The starting design is a nanobody directed against prohead protease.

Target sequence: MDKKKYLLKVLNSKEIIDMLPDKRVYFLHAVNPDKKLYLEYEIVNEYGVEYSEGNEDYTTYIVQLDIFSTGDYTELENTVKRIMIHNGFNRDMAADLYEKETGLYHCAMRFNISLPMD

Starting binder sequence: EVQLVESGGGLVQPGRSLTLSCAASGFTVSNYIMTWYRQAPGKQRELVAFIVGNLLDYADSVKGRFTISRDNAKNSIYLQMNSLRPEDTALYYCAAVSFGDAGSKDAKPYWGQGTQVTVSS

Backbone model:
């Protein structure tokens, strides 16, 4: 099971992508994004759960999503939350931040998912 | 109390089809990552398929032959197994792991008892 492929399938949903000026999500660090609104993703940790004969049956993945915007990101934040939860993610936390160095509003979101392992 | 009950297993000839069912009680299948696993004697349990939200995936060994589905009204999932082969012989298990904004962080899966599928001439 490729966790990055699954996460990317969820984030590439039409409802999310249509809100983004660049029509894409960025892994780890966006290079030259449209600062009006963009989204970065990463898997920040993983650990095995439920073992059988020394092998994981499930692995829990911790996902970070970061929305950056020159303005209001509320609609994207709510859409991302709804779609992530619908597709098996639990929301761990979210924070509204401001990035002084770039002048961008920033929504940091953490999710987890436990996916079956091969 | 949480229960997962598999059914639909049996003895079939190669090339035939079977449909497995997993009926859930004590929780709602649409709020869970629902998985089919199988285990043959002397082998490790292996993933067959899973379904969550609008997404699903399969092990490479069954892609194109098996189809997982979910019926929320019957609180059940299914595994349609076509073009069965002797190597599909195994005990098939249904498993469930919770998710959602309700705050469940418990990654502990629930398991059914399994249903036997035997593919033999």
């Amino acid at each position: 099971m490729d966790k990055k492929k699954y996460l990317l399938k969820v984030l590439n949903s039409k409802e999310i992508i249509d809100m983004l000026p660049d029509k894409r999500v960025y892994f780890l660090h966006a290079v030259n994004p449209d600062k009006k609104l963009y989204l970065e993703y990463e898997i920040v940790n993983e650990y095995g759960v439920e073992y059988s004969e020394g092998n994981e049956d499930y692995t829990t993945y911790i996902v970070q999503l970061d929305i950056f915007s020159t303005g209001d990101y509320t609609e994207l934040e709510n859409t991302v939350k709804r779609i992530m939860i619908h597709n098996g993610f639990n929301r761990d936390m979210a924070a509204d931040l401001y990035e002084k160095e770039t002048g961008l509003y920033h929504c940091a979101m953490r999710f987890n998912i436990s996916l079956p392992m091969d | 109390e949480v229960q997962l009950v598999e059914s639909g297993g049996g003895l079939v000839q190669p090339g035939r089809s079977l449909t497995l069912s997993c009926a859930a009680s004590g929780f709602t299948v649409s709020n869970y990552i629902m998985t089919w696993y199988r285990q043959a004697p002397g082998k490790q349990r292996e993933l067959v398929a899973f379904i969550v939200g609008n997404l699903l995936d399969y092990a490479d060994s069954v892609k194109g032959r098996f189809t997982i589905s979910r019926d929320n009204a019957k609180n059940s999932i299914y595994l349609q197994m076509n073009s069965l082969r002797p190597e599909d012989t195994a005990l098939y298990y249904c498993a469930a792991v919770s998710f959602g904004d309700a705050g469940s962080k418990d990654a502990k899966p629930y398991w059914g008892q399994g249903t036997q599928v035997t593919v033999s001439s």

Residues are numbered sequentially along each chain, not by an antibody scheme. Every structure and binding effect described here is a computational prediction, not a measurement.

In the binder's CDR1, Ile33 rests on target Ile113, and Thr35 hydrogen-bonds to target Tyr58. In CDR2, Phe50 lies against target Met1, Leu115 and Pro116, while Val52 and Leu55 meet Tyr6 on a target helix. CDR3 reaches target Gly88 through Phe99 and target Tyr58 through Val97. The framework also takes part, with Arg45 forming a salt bridge to target Asp57. All substitutions below are in the binder, each made on the current lead, meaning the best design so far.

Q: Thr35 touches target Pro116 as well as bonding to Tyr58, and Leu55 leans on target Tyr6. Which bin does Thr35Phe+Leu55Trp belong in: stronger binder, weaker binder or no change?

A: Weaker binder, by prediction, so the starting design remains the current lead. No reliable pose emerges. Phenylalanine lacks threonine's hydrogen-bonding hydroxyl, and either new ring may crowd the interface, but their effects cannot be separated.

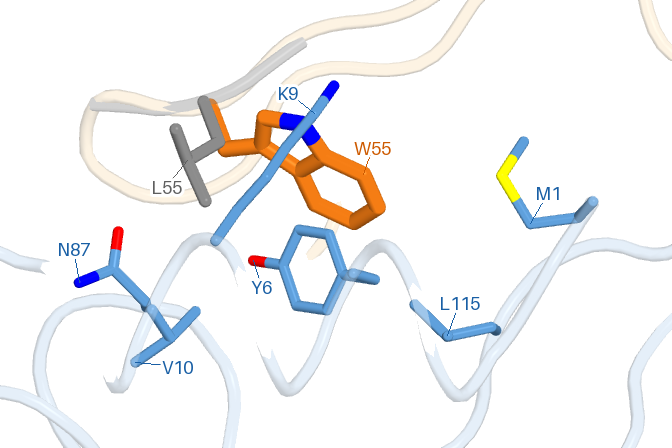
Leu55Trp is overlaid on the earlier pose, with the old side chain gray, the new one orange and target residues, including Tyr6, Lys9 and Val10, blue. Only one of the repeated predictions is pictured each time, with dashes for its possible hydrogen bonds; the text counts only contacts that most of the models share.

Q: Gly100 in CDR3 makes a backbone hydrogen bond to target Asn90. Does the binder bind better with Gly100Arg?

A: Yes, it is predicted to bind better, and it becomes the current lead. Arg100 lies against target Asn90 in place of the hydrogen bond, and the pose shifts. Binder Ile33 moves from target Ile113 to Tyr58 and Pro116, binder Thr35 loses its contacts with those residues, and binder Ala102 gains a backbone hydrogen bond to target Tyr51. The benefit may owe as much to this reseating as to the arginine's own contact.

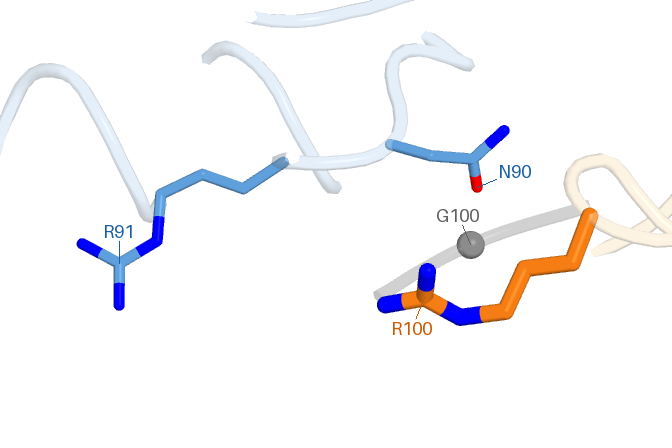
Gly100Arg is shown by target Asn90 and Arg91, with the old binder laid onto the new pose.

Q: Gly103 in CDR3 has a backbone hydrogen bond to target Ser114. Would you expect Gly103Pro to destabilise the complex?

A: Yes, the complex is predicted to be greatly destabilised, and the substitution is dropped. The binder cannot be placed with confidence. Proline restricts the backbone and has no amide hydrogen, which the loop may not tolerate with its present neighbours.

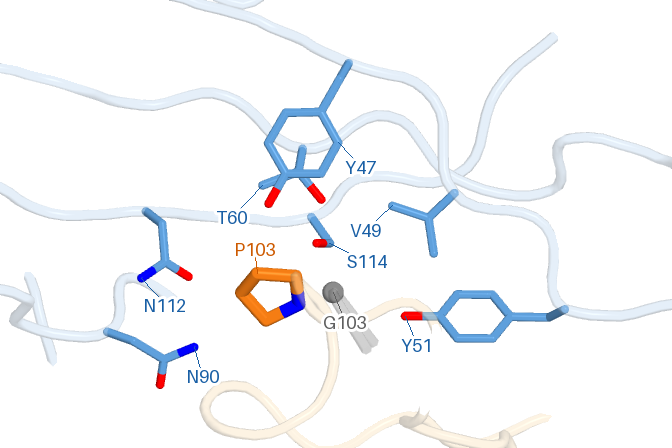
Gly103Pro appears among target residues including Tyr47, Thr60 and Ser114.

Q: Arg100 touches target Asn90, while Ala102 bonds through its backbone to target Tyr51 and rests on Tyr58. Is Arg100Tyr+Ala102Asp a better binder than the current lead?

A: No, it is predicted to be a far poorer binder and is set aside. There is no dependable pose to inspect. Burying aspartate's charge beside the target tyrosines could be costly, though replacing the arginine may also matter.

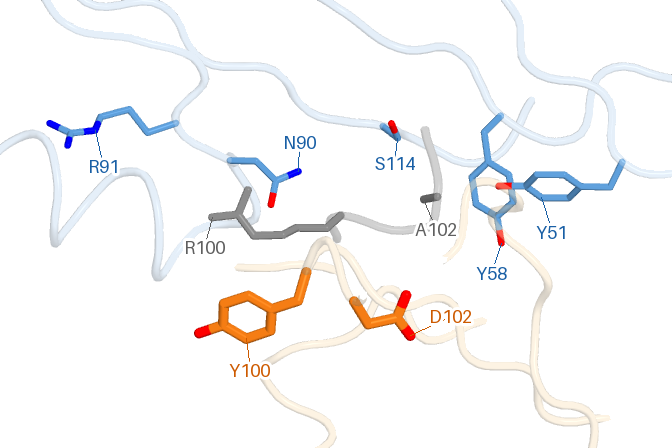
Arg100Tyr+Ala102Asp is overlaid on the earlier pose near target Tyr51, Tyr58 and Asn90.

Q: Leu55 sits against target Tyr6 and Leu115, while Lys105 in CDR3 only grazes target Val49, Glu50 and Tyr51. Is Leu55Val+Lys105Phe better, worse or the same?

A: Far worse in the prediction, so the current lead stands. The binding arrangement is uncertain. The shorter valine may fall short of the hydrophobic patch that leucine reaches, and exchanging lysine for an aromatic ring may disturb CDR3.

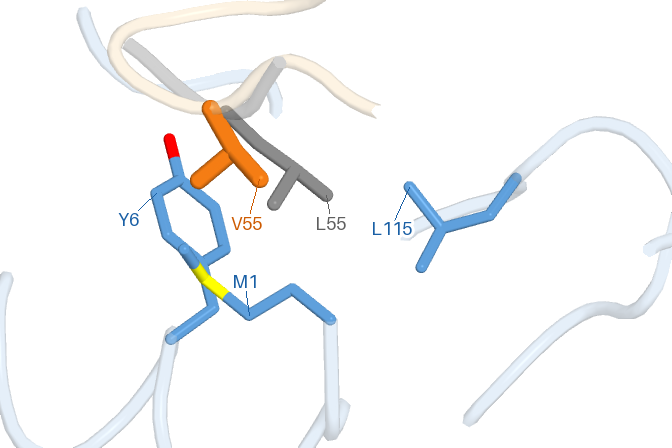
Leu55Val is overlaid on the earlier pose beside target Met1, Tyr6 and Leu115.

Q: Asn54 in CDR2 hydrogen-bonds to target Asn87 and, by its backbone, to Tyr6. Phe99 covers target Gly88 and has a backbone bond to Asn90. Does Asn54Glu+Phe99Ile sort as stronger, weaker or unchanged?

A: Stronger, as computed, and both substitutions are carried forward. Glu54 hydrogen-bonds to target His86 and lies against His86 and Asn87. Ile99 preserves phenylalanine's contacts with less bulk. Binder Val97 gains target Tyr51, while Arg100 eases off target Asn90 and Ala102 off target Tyr58. Glutamate's longer reach plausibly helps, but neither substitution can be credited alone.

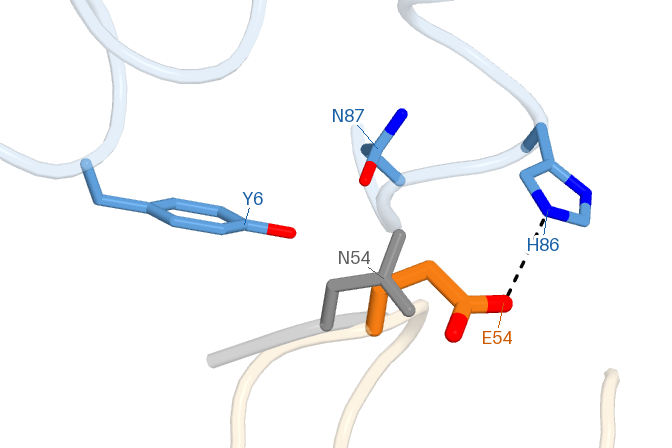
Asn54Glu is shown with target Tyr6, His86 and Asn87.

Q: Ala102 still holds target Tyr51 through a backbone hydrogen bond. Does the nanobody bind better with Ala102Tyr?

A: No, predicted binding is much worse, and alanine stays. No trustworthy pose results. Since the existing bond needs only the backbone, a large ring may simply lack room here and push the loop away.

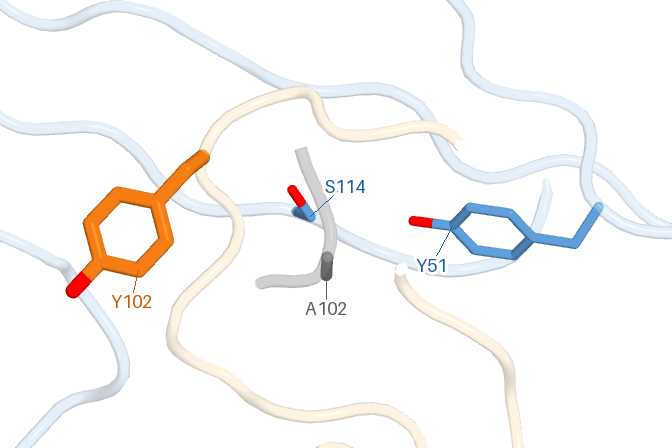
Ala102Tyr is overlaid on the earlier pose next to target Tyr51 and Ser114.

Q: Gly53 in CDR2 skims target His86, Asn87 and Gly88, and Val97 nestles against target Tyr51 and Tyr58. Would you expect Gly53Asn+Val97Trp to destabilise the complex?

A: Yes, the modelled complex is strongly destabilised, and neither substitution is kept. Its geometry is unresolved. Both add bulk close to the target, and tryptophan may overfill the space beside the tyrosines.

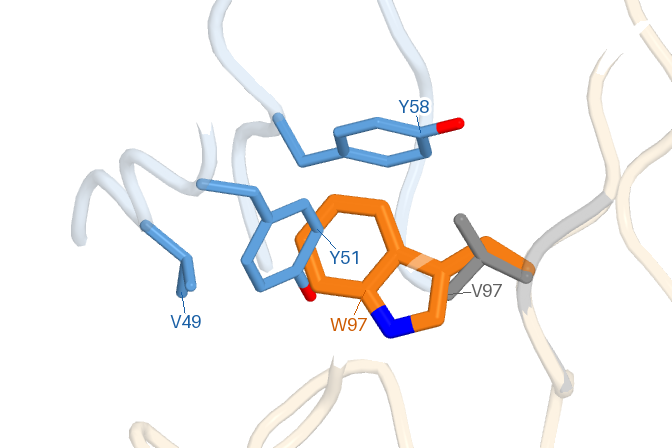
Val97Trp is overlaid on the earlier pose by target Val49, Tyr51 and Tyr58.

Q: Leu55 now contacts target Met1, Tyr6 and Leu115, while Arg100 hardly reaches target Asn90. Is the Leu55Tyr+Arg100Lys version a better binder than the current lead?

A: No, it is predicted to be a poorer binder and is not adopted. Tyr55 keeps leucine's partners and adds a hydrogen bond to the backbone of target Met1, while Lys100 remains as peripheral as arginine. The contacts do not explain the decline, and an added hydrogen bond evidently guarantees no gain.

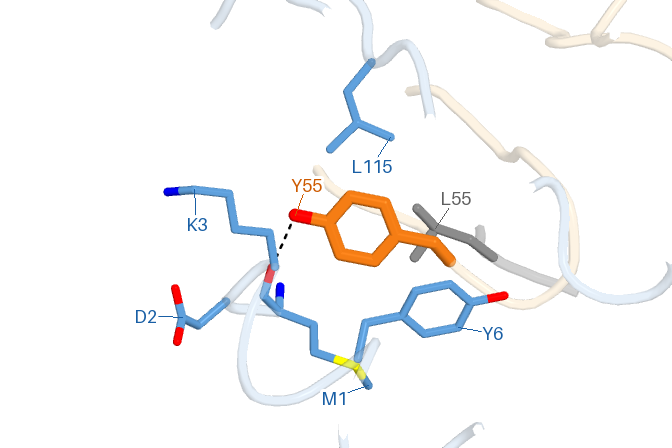
Leu55Tyr appears with target residues including Met1, Tyr6 and Leu115.

Q: Ile99 rests on target Gly88 and bonds through its backbone to target Asn90, which Arg100 just brushes. Is Ile99Asn+Arg100Leu better, worse or the same?

A: Much worse, by prediction, leaving the current lead in place. No clear pose is found. Polar asparagine may be a poor replacement for isoleucine's nonpolar surface, and leucine may leave a greasy side chain exposed.

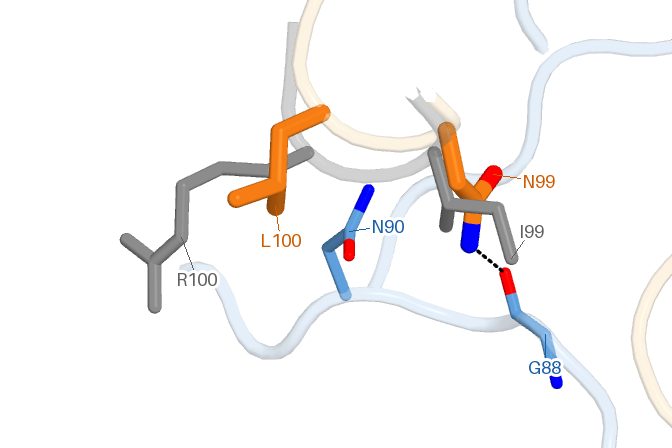
Ile99Asn+Arg100Leu is shown beside target Gly88 and Asn90.

Q: Gly103 now makes backbone hydrogen bonds to target Tyr47 and Ser114, and its neighbour Ser104 lightly touches target Val49 and Tyr51. Which bin fits Gly103Pro+Ser104His: stronger, weaker or no change?

A: Far stronger in the prediction, and this design becomes the current lead. Pro103 retains the bond to target Tyr47, loses that to Ser114 and settles against Thr60, while His104 stays at the margin. In CDR2, Phe50 gains target Tyr6, Leu55 gains target Val10 and leaves Met1, and Glu54 trades packing against target Asn87 for a backbone hydrogen bond. Binder Ile33 loses target Pro116.

Proline may stiffen the loop in a shape that suits the target's strands. Yet Gly103Pro alone is predicted to be very harmful in an earlier design, so its effect seems to depend on context: His104, the intervening Asn54Glu+Phe99Ile, or both.

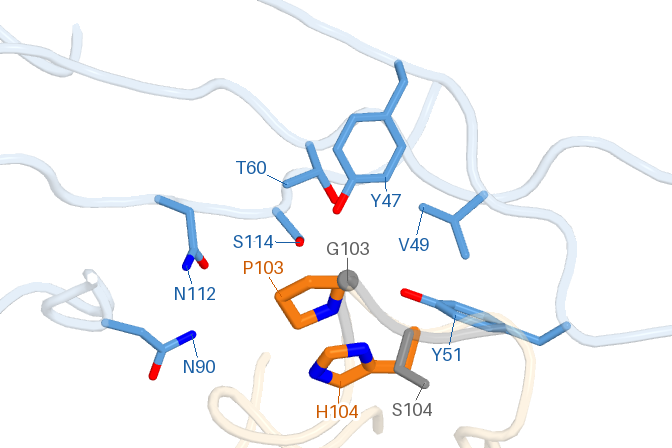
Gly103Pro+Ser104His appears with target residues including Tyr47, Val49, Tyr51 and Thr60.

Q: Leu55 lies along the target helix at Tyr6, Lys9 and Val10, and Val97 contacts target Tyr51 and Tyr58. Does binding improve with Leu55Ala+Val97Glu?

A: No, computed binding is far worse, and the design is discarded. Without a credible pose, the likely explanation is that alanine gives up much of the helix contact while glutamate brings a charge into an aromatic patch.

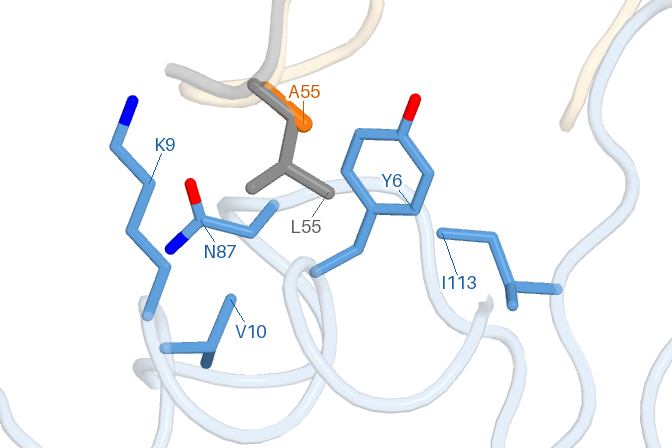
Leu55Ala is overlaid on the earlier pose near target Tyr6, Lys9 and Val10.

Q: Ile99 meets target Gly88 and Asn90, and Ala107, further along CDR3, touches target Tyr51. Would you expect Ile99Thr+Ala107Ile to destabilise the complex?

A: Yes, a large destabilisation is predicted, so the current lead holds. Thr99 keeps the same contacts, but Ile107 lies on target Val49 and Tyr58 instead. Binder Ile33 loses target Tyr58 and Ser114, and binder Val97 loses target Tyr51. The larger residue at 107 may wedge these side chains away, although threonine could share the blame.

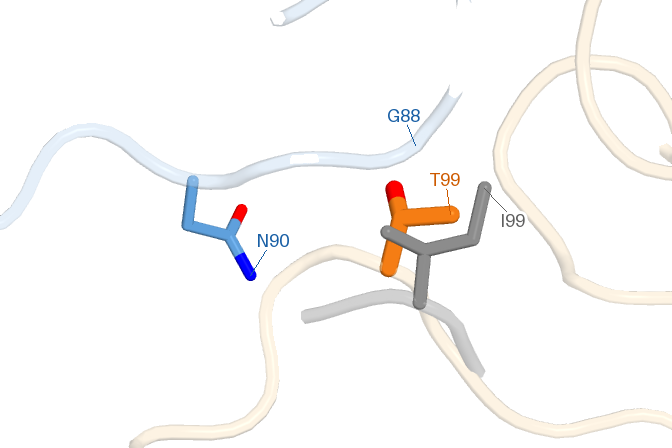
Ile99Thr is shown with target Gly88 and Asn90.

Q: Ile33 sits on target Tyr58 and Ser114, and Ile99 on target Gly88, with its backbone bonded to Asn90. Is Ile33Phe+Ile99Phe a better binder than the current lead?

A: No, it is modelled as a much poorer binder, and both isoleucines stay. Its placement is unreliable. Phenylalanine fits at 99 in earlier designs, which casts suspicion on crowding at 33 without isolating it.

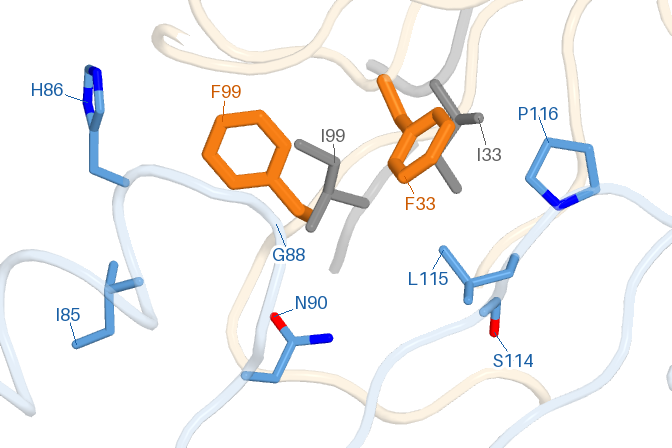
Ile33Phe+Ile99Phe appears near target Gly88, Asn90, Ser114 and Pro116.

Q: With Ile33 on target Tyr58 and Ser114, and Arg100 at the fringe of target Asn90, is Ile33Leu+Arg100Lys better, worse or the same?

A: Worse, as predicted, and it is not carried forward. Leu33 keeps target Tyr58 but exchanges Ser114 for Pro116, and Lys100 scarcely meets the target. In the framework, Tyr37 gains target Glu56, while Arg45 loses its salt bridge to target Asp57. Altered branching at 33 may nudge the binder, though Arg100Lys also features in an earlier decline and could contribute.

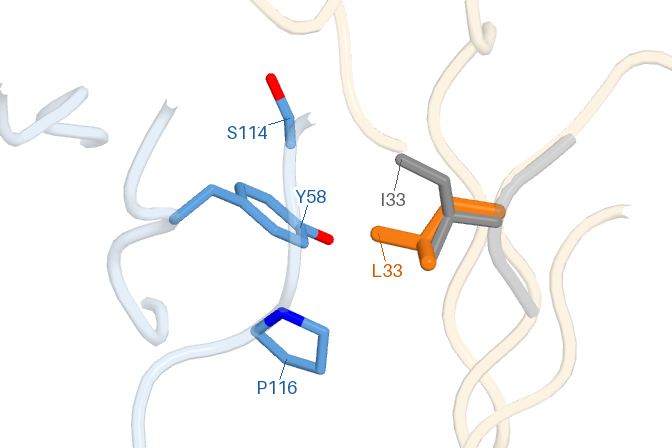
Ile33Leu is shown against target Tyr58, Ser114 and Pro116.

Q: Val97 presses on target Tyr51 and Tyr58, while His104 only skirts target Val49 and Tyr51. Does Val97Pro+His104Tyr sort as stronger, weaker or unchanged?

A: Far weaker, by computation, so the current lead is retained. No convincing pose appears. Proline may distort the base of CDR3, or histidine may support the loop in a way its slight target contact does not reveal.

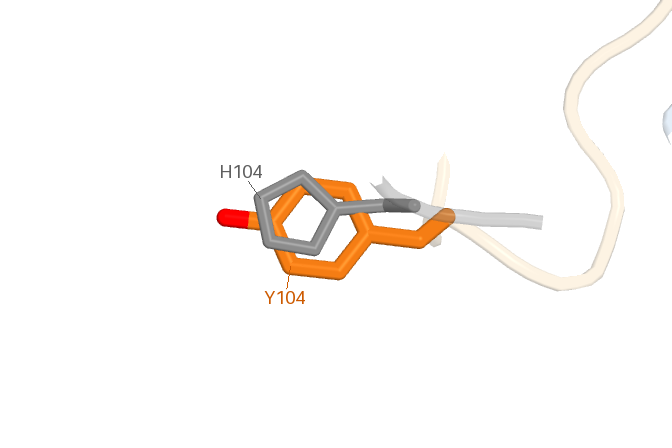
His104Tyr is overlaid on the earlier pose, with no target residue close enough to draw.

Q: Leu55 contacts target Tyr6, Lys9 and Val10, and Ala107 rests on target Tyr51. Does the binder bind better with Leu55Glu+Ala107Gly?

A: No, it is predicted to bind far worse, and neither substitution is kept. The new contacts cannot be read reliably. Despite nearby target Lys9, glutamate probably suits this largely hydrophobic patch poorly, while glycine removes a methyl group and may loosen CDR3.

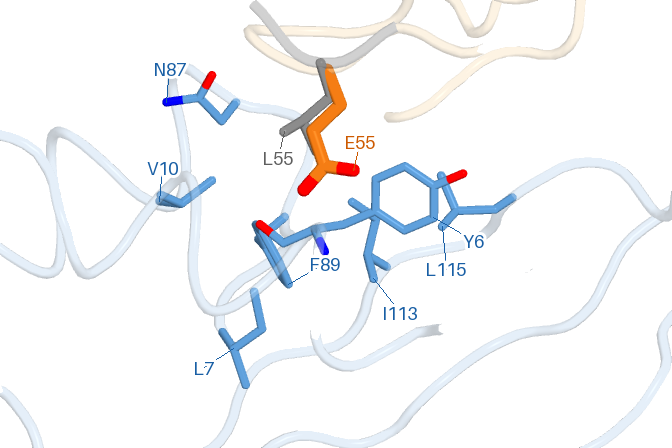
Leu55Glu is overlaid on the earlier pose near target Tyr6, Val10 and Leu115.

The best design overall carries Asn54Glu+Phe99Ile+Gly100Arg+Gly103Pro+Ser104His. It is predicted to bind far better than the start, with a confidently modelled interface.

Final binder sequence: EVQLVESGGGLVQPGRSLTLSCAASGFTVSNYIMTWYRQAPGKQRELVAFIVGELLDYADSVKGRFTISRDNAKNSIYLQMNSLRPEDTALYYCAAVSIRDAPHKDAKPYWGQGTQVTVSS

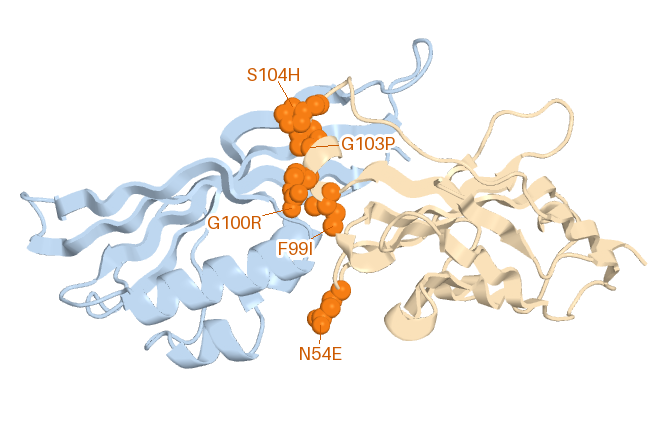
The whole final complex has the target in pale blue and the binder in pale orange, with side chains that differ from the start as orange spheres.

Against this target, the predictions favor compact nonpolar side chains around target Tyr51 and Tyr58, supplied by binder Ile33, Val97 and Ala107. In CDR2 they favor hydrophobic Phe50 and Leu55 against target Tyr6, with Glu54 offering a hydrogen bond to target His86. The framework adds a salt bridge from Arg45 to target Asp57.

In CDR3, shape appears central: the backbones of Ile99, Ala102 and Pro103 bond to target Asn90, Tyr51 and Tyr47 respectively. Arginine is favored over glycine at binder position 100 despite little final contact, and Pro103 is supported only together with His104 in the later background.

The predictions argue against a bulky ring at binder position 102. With less certainty, because the substitutions come in pairs, they also discourage extra bulk at 33, 35, 97 or 107, negative charge at 55, 97 or 102, polar residues at 99, and either shrinking or enlarging Leu55.